Mutating a nanobody against a putative staphylococcal synthase

The target was a putative 2-succinyl-6-hydroxy-2,4-cyclohexadiene-1-carboxylate synthase from Staphylococcaceae, possibly just one domain of it: MTGIGSGLGGAFNILYIDLPGFGRTISTGSGYDMETLADSLKMILDELHLEKVVILGYSMGGRVALAFTIMHPRHVRTLILESASAGLKTASERIQRAAVDEERARKIISDYQAFLDEWEGMGLFQTQKTLSEESSSRQRKMRESQQPEEVADSLRKYGTGVQPSYWDKLPQLDMPVLLIAGGRDRKFVSINREMAERIPHATLEIVEGAGHNIHLESREKFGTIISEFLT

The starting binder was a 118-residue nanobody: QVQLQESGGGLVQAGGSLRLSCAASGTTISNYYMGWYRQAPGKERELVAGINSDGDAKYADSVKSRFTISRDNAKNTVYLQMNSLKPEDTAVYYCAAFDIFYPDYDYWGQGTQVTVSS

Structure prediction before any mutation:
Amino acid sequence: MTGIGSGLGGAFNILYIDLPGFGRTISTGSGYDMETLADSLKMILDELHLEKVVILGYSMGGRVALAFTIMHPRHVRTLILESASAGLKTASERIQRAAVDEERARKIISDYQAFLDEWEGMGLFQTQKTLSEESSSRQRKMRESQQPEEVADSLRKYGTGVQPSYWDKLPQLDMPVLLIAGGRDRKFVSINREMAERIPHATLEIVEGAGHNIHLESREKFGTIISEFLT
Amino acid sequence: QVQLQESGGGLVQAGGSLRLSCAASGTTISNYYMGWYRQAPGKERELVAGINSDGDAKYADSVKSRFTISRDNAKNTVYLQMNSLKPEDTAVYYCAAFDIFYPDYDYWGQGTQVTVSS
């Protein structure tokens, strides 16, 4: 789900990026990729007359937020990355991931419900087993409302395997950057520690007990960390 | 926790053959994209062959027609048959598993040495 909100009072314009498929609705031409998506987002901000924003990205949305910030740093007051990555460092890693993502895309198009059943039953969501039945049902309904073709396009067109690596560009981020990773998500803790070493004004927050989706699994702590960082 | 154990490496004369095995434990590999990678001294690790969950295989150009990847889901094992070996194939060979539902979490074996003498 992508949107612009006025959280934390009237001092900030906050852009949330957290859903796959965002880029499909704005692209009808060639060059539908991560960098074209970032340029499209800039055009939207220009039309809304938003000179500087606080941008928050989760996972895939974090990769989009990072790409946008690298390409259009004048528009970003503060960057917040939840469980995000700067991409894959080598071409070999990107080629491999693109092959895996193509298999995922085919399964999503073939039987989206079966894909969701397996995805929700597997290990990443083990940290979400304590959610109420109402909350779990709401998450499933939100996932079911996405169009399978748009989800598949997000993997094929701007997934981790087809985006550029931004590792070498992290030192040029001059704005404050907040990195948030869940303590049970050991791979992303490691990734975000390395990112923090390369970003000049980074703050890294590790949320113990949380997995990959921190805003869902530790909502109150997540909100507190962001509020304190922005004030 | 997924664990991968390679075996079958060793020393072989140019023109010879080896069969590498990768035994998986901690999960069934039926939902995994499986791959063989190699790394020669001083070089980056490179893809040799991959096989998706449906059994469709892809190969690096340098090994195409000489190497065959296969999977046996009942034995939870992936194989790399290497024929017509060349000294350029000398490397440490690694098995890798990519969960198609959580692809940010990849798993790697320890590697097995293949040495092809001229």

Numbering runs sequentially along each chain, with no antibody scheme. All structures and binding outcomes here were computed, and none was measured.

The site was mostly helical. On the target, Q96 to K107 offered small nonpolar side chains among polar and charged ones, F115 to F125 formed a largely hydrophobic patch, and D185, K187 and F188 made a further cluster. The nanobody's CDR3 spanned these regions, with help from CDR1, CDR2 and the framework. Each variant was made from, and compared with, the best design so far.

The first variant was I100L, in CDR3. The isoleucine lay against target E103 and K107 and made a backbone hydrogen bond to R104. For this variant, the predicted strength of binding shrank sharply, and no reliable pose emerged. Leucine is about as large and as greasy, so the position probably depended on isoleucine's beta-branched shape.

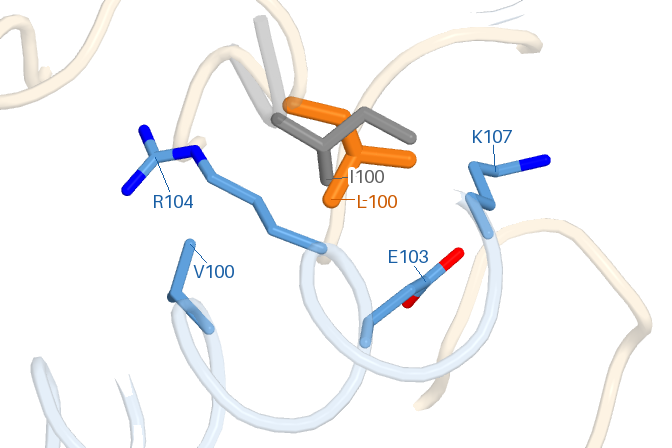
I100L beside target V100, E103, R104 and K107, with the old side chain gray, the new one orange and target residues blue. Only one of the repeated predictions is pictured each time, with dashes for its possible hydrogen bonds; the text counts only contacts that most of the models share.

Y105R replaced a CDR3 tyrosine that touched target L124, D185, K187 and F188 and hydrogen bonded to D185. It left the nanobody a weaker binder in the prediction, with its placement uncertain. Arginine could in principle pair with target D185, but it lacks the aromatic ring and may have been repelled by K187.

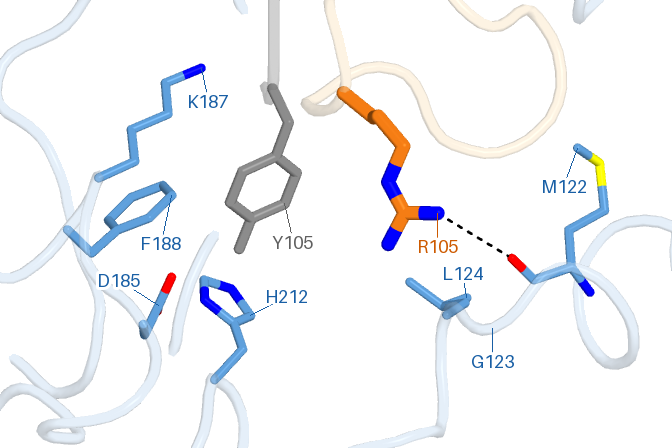
Y105R with target residues including L124, D185, K187 and F188.

F101M/Y105K changed that tyrosine along with a CDR3 phenylalanine, which sat against target F115, E118 and W119 and made a backbone hydrogen bond to W119. With this pair, the nanobody was expected to bind less tightly. There was no trustworthy pose to inspect. Losing aromatic packing was a plausible cause, though neither mutation could be blamed separately.

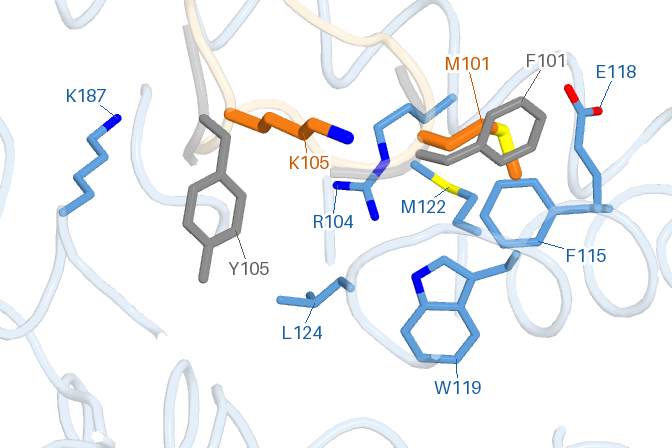
F101M/Y105K with target residues including F115, W119, L124 and K187.

Y105E put an acid in place of the same tyrosine, next to target D185 and K187. Predicted binding worsened greatly, again without a dependable pose. Glutamate probably gave up the ring's packing while bringing a negative charge toward target D185.

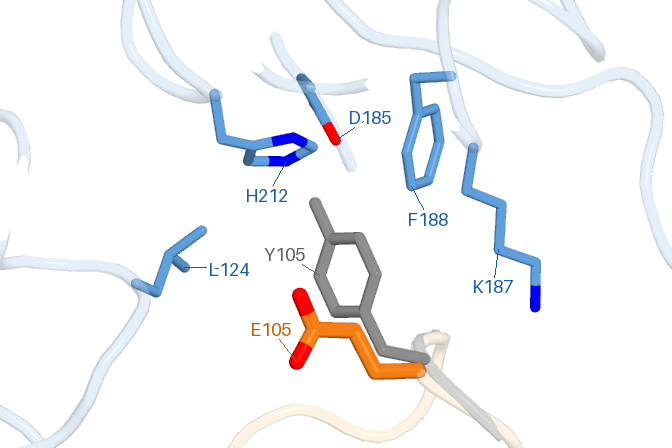
Y105E laid onto the earlier design's pose, near target L124, D185, K187 and F188.

F101Y added a hydroxyl to the ring resting on target F115, E118 and W119. For this variant, the computed strength of binding grew, and it became the best design so far. The tyrosine kept the same packing partners and the backbone hydrogen bond to target W119, so the contacts did not explain the gain.

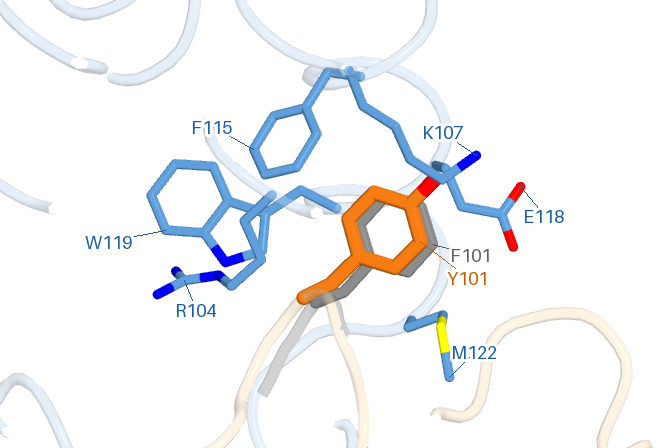
F101Y with target residues including F115, E118, W119 and M122.

I100R exchanged the isoleucine lying on target E103 and K107 for a long, positive side chain. The modelled result was a far weaker binder that could not be placed with confidence. Target R104 and K107 may have repelled the arginine, but since neutral leucine had also fared badly, loss of isoleucine's shape was the simpler reading.

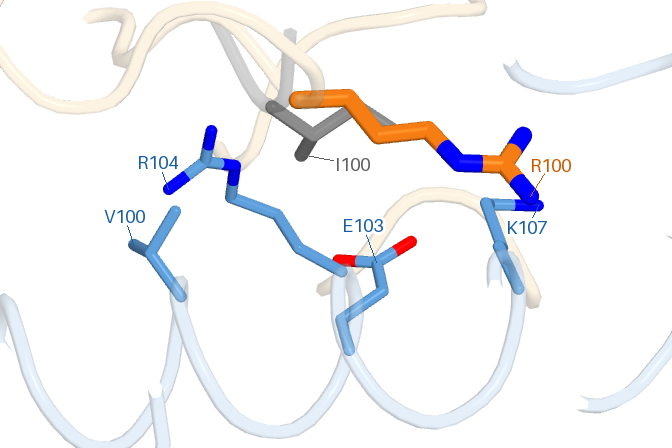
I100R laid onto the earlier design's pose, near target V100, E103, R104 and K107.

Y33N, in CDR1, replaced a tyrosine covering target Q96, A99 and V100. With it, the nanobody was expected to bind much less tightly, and no convincing pose was found. Small side chains on a helix leave room for a ring to lie flat, and asparagine was probably too short and polar to fill that role.

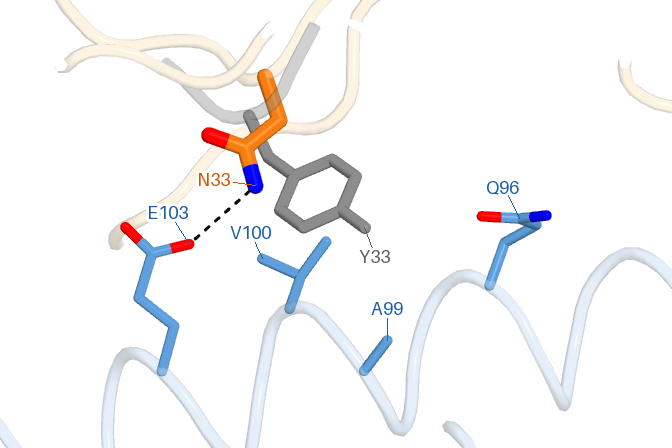
Y33N with target Q96, A99, V100 and E103.

K58L changed a CDR2 lysine that had no consistent contact with the target. Predicted binding improved, and the mutation was carried forward with F101Y. The leucine only grazed target I95 and A99. Elsewhere, binder L47 gained a backbone hydrogen bond to target S92, while binder F98 lost contact with target V100. A nonpolar side chain likely suited this nonpolar edge of the site better than a charged one.

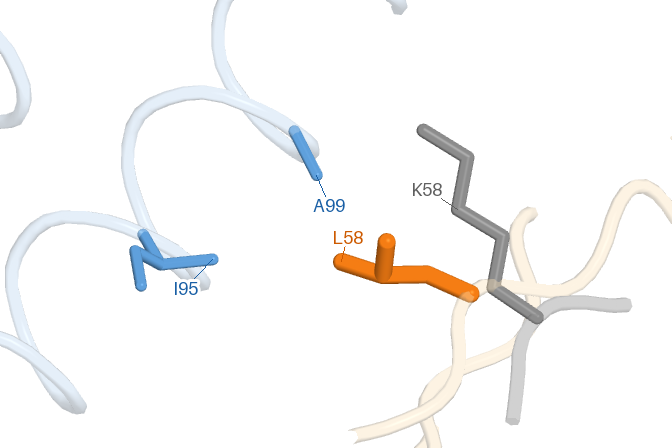
K58L with target I95 and A99.

Y101R/Y105M replaced two CDR3 tyrosines. At this stage the first lay on target F115, E118, W119 and M122, and the second met L124, K187 and F188 and hydrogen bonded to D185. For this variant, the predicted strength of binding fell. The arginine kept most of the old contacts but lost target F115, and the methionine found no lasting partner, although binder L47 picked up target Q96. Either missing ring could have been responsible.

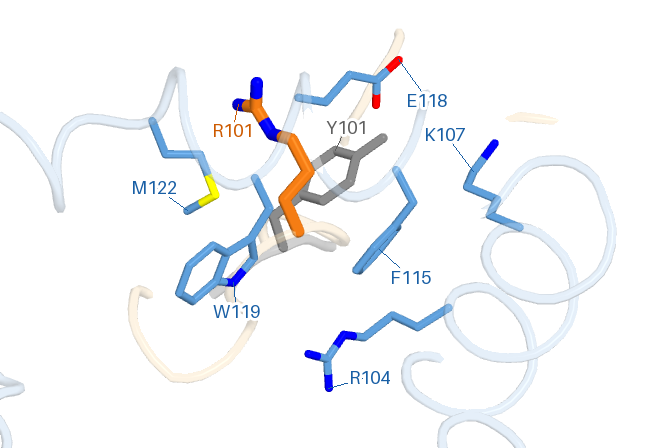
Y101R with target residues including F115, E118, W119 and M122.

N52R lengthened a CDR2 residue that rested against target E103. It left the nanobody a weaker predicted binder. The arginine still touched E103 but also pressed against target R106, and repulsion between the positive charges was the likely cost.

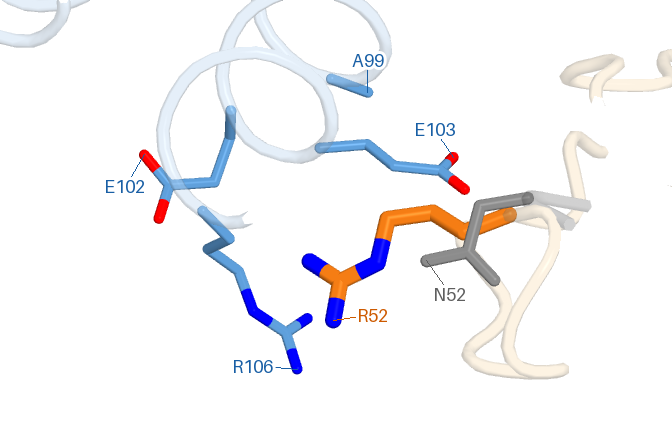
N52R with target A99, E102, E103 and R106.

D99P altered a CDR3 aspartate that just brushed target M122. With proline there, the nanobody was expected to bind far less tightly. The proline packed against target M122 and made a backbone hydrogen bond to R104, but the pose moved. Despite some new packing elsewhere, binder L47 and S53 lost their backbone hydrogen bonds to target S92 and E103, respectively. Proline's restricted backbone may have reshaped the loop and displaced the rest.

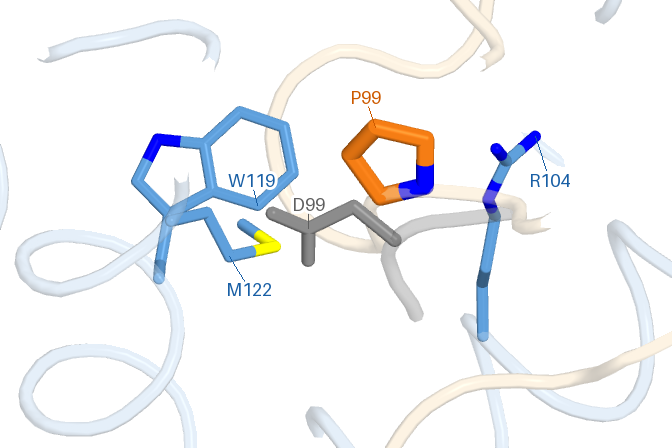
D99P near target R104, W119 and M122, with the old binder laid onto the new pose.

D104W/Y105W changed neighbors in CDR3: an aspartate that formed a salt bridge with target R97 and touched F188, and the tyrosine bonded to target D185. Computed binding worsened greatly. The nanobody shifted, with its W104 on target F188 and H212 and its W105 over at target Q126 and T127. The salt bridge and the D185 hydrogen bond were gone, suggesting that the pair was too bulky for the original arrangement.

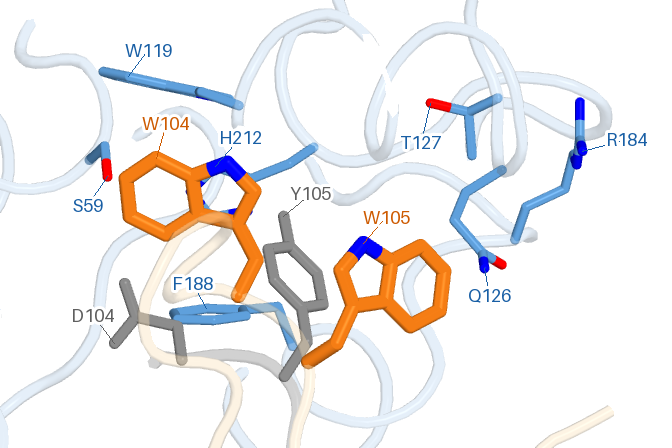
D104W/Y105W near target Q126, T127, F188 and H212, with the old binder laid onto the new pose.

N52S/F98Y combined a change at the CDR2 asparagine on target E103 with one at a CDR3 phenylalanine on target Q96. For this variant, the predicted strength of binding rose, and both mutations joined the best design so far. The serine made only glancing contact with target E103 and R106, while the tyrosine covered target V100 as well as Q96. Broader ring packing or less crowding near target R106 may have helped, but neither mutation was tried alone.

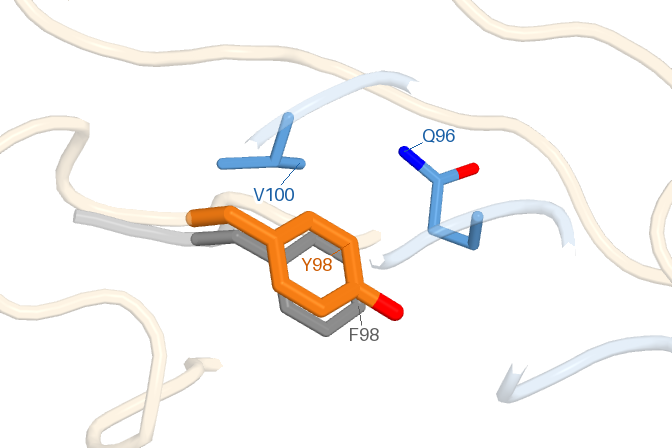
F98Y with target Q96 and V100.

D56K reversed the charge of a CDR2 aspartate that was salt-bridged to target R106. The prediction was an about equally good binder, and the mutation was not kept. The lysine lay alongside R106, and binder S52 settled against target E103. The bridge may have been worth little, as is common for exposed ion pairs, or the new packing may have compensated.

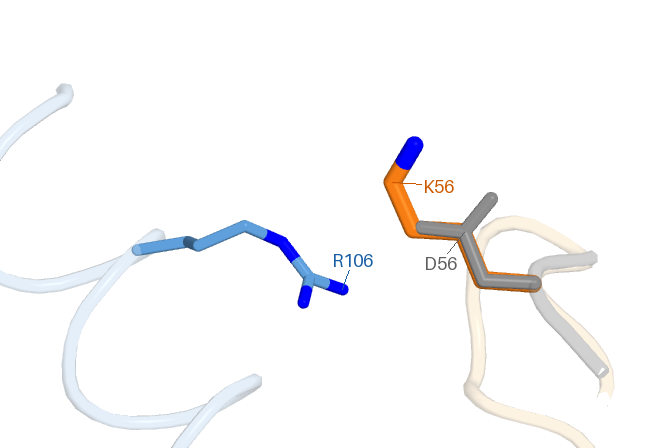
D56K with target R106.

P103D replaced a CDR3 proline nestled among target R97, V100 and R104. With it, the nanobody was expected to bind less tightly. The new aspartate formed a salt bridge with target R97, but binder D104 lost its own. Binder Y101 also lost its packing against target W119, and binder Y105 its hydrogen bond to target D185. The proline had probably held the loop in a shape that served its neighbors.

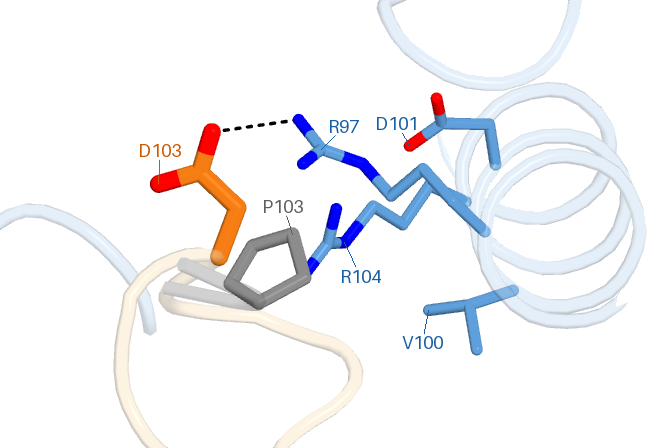
P103D with target R97, V100, D101 and R104.

N31L changed a CDR1 asparagine that by now only skimmed target E118. Predicted binding held about level, so the asparagine stayed. The leucine lightly touched target E118 and M122, suggesting a peripheral position. New contacts from CDR3 to target Q126 and T127 brought no clear benefit.

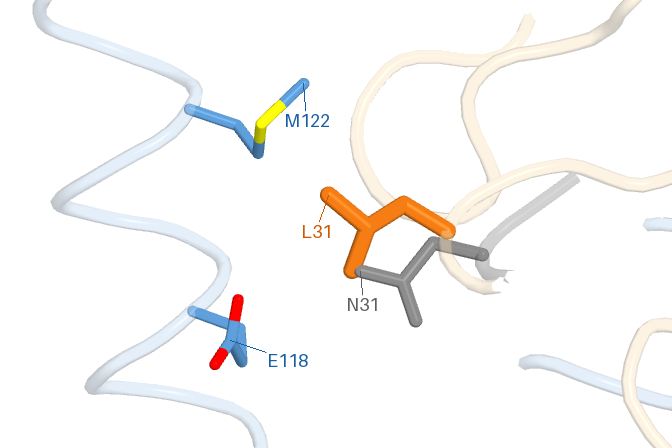
N31L with target E118 and M122.

L58G removed the CDR2 side chain that grazed target I95 and A99. For this variant, the modelled strength of binding shrank, and leucine was retained. Glycine made no stable contact. Since leucine had outdone both lysine and glycine, its benefit probably went beyond removing a charge, perhaps through light hydrophobic contact or a steadier backbone.

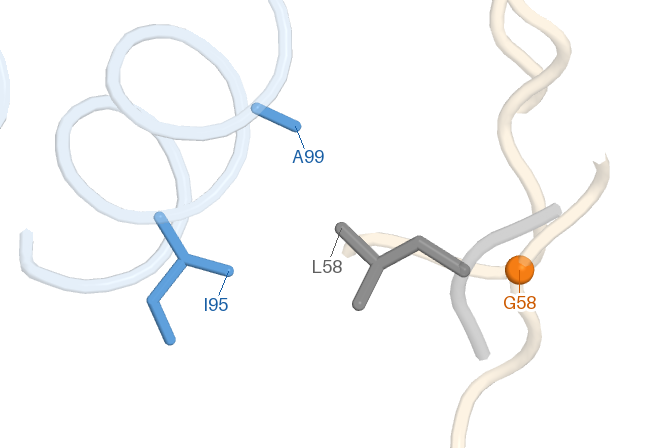
L58G with target I95 and A99.

The best design overall was N52S/K58L/F98Y/F101Y, which had a confidently modelled interface and was predicted to bind far better than the start: QVQLQESGGGLVQAGGSLRLSCAASGTTISNYYMGWYRQAPGKERELVAGISSDGDALYADSVKSRFTISRDNAKNTVYLQMNSLKPEDTAVYYCAAYDIYYPDYDYWGQGTQVTVSS

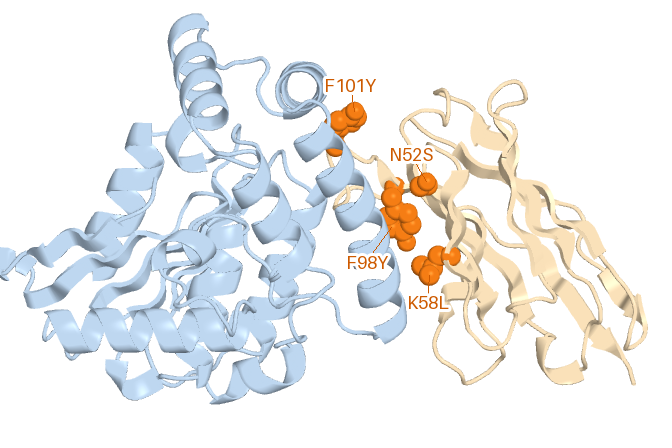
The whole final complex, with the target pale blue, the binder pale orange and the side chains of N52S/K58L/F98Y/F101Y as orange spheres.

For this target, the predictions favored aromatic rings presented by a CDR3 that kept its shape. That meant binder tyrosines at 33 and 98 over target Q96 and V100, at 101 and the unvaried 102 on target W119 and M122, and at 105 against target D185, K187 and F188. Within the binder's loop, they favored keeping D99, the beta-branched I100 and the rigid P103, with D104 paired to target R97. In CDR2 they favored leucine at 58 and, at least alongside F98Y, a small serine at 52, while binder positions 31 and 56 tolerated the changes tried. They argued against trading interface rings for charged or small side chains, placing arginine at 52 beside target R106, putting proline at 99, and crowding 104 and 105 with tryptophans together.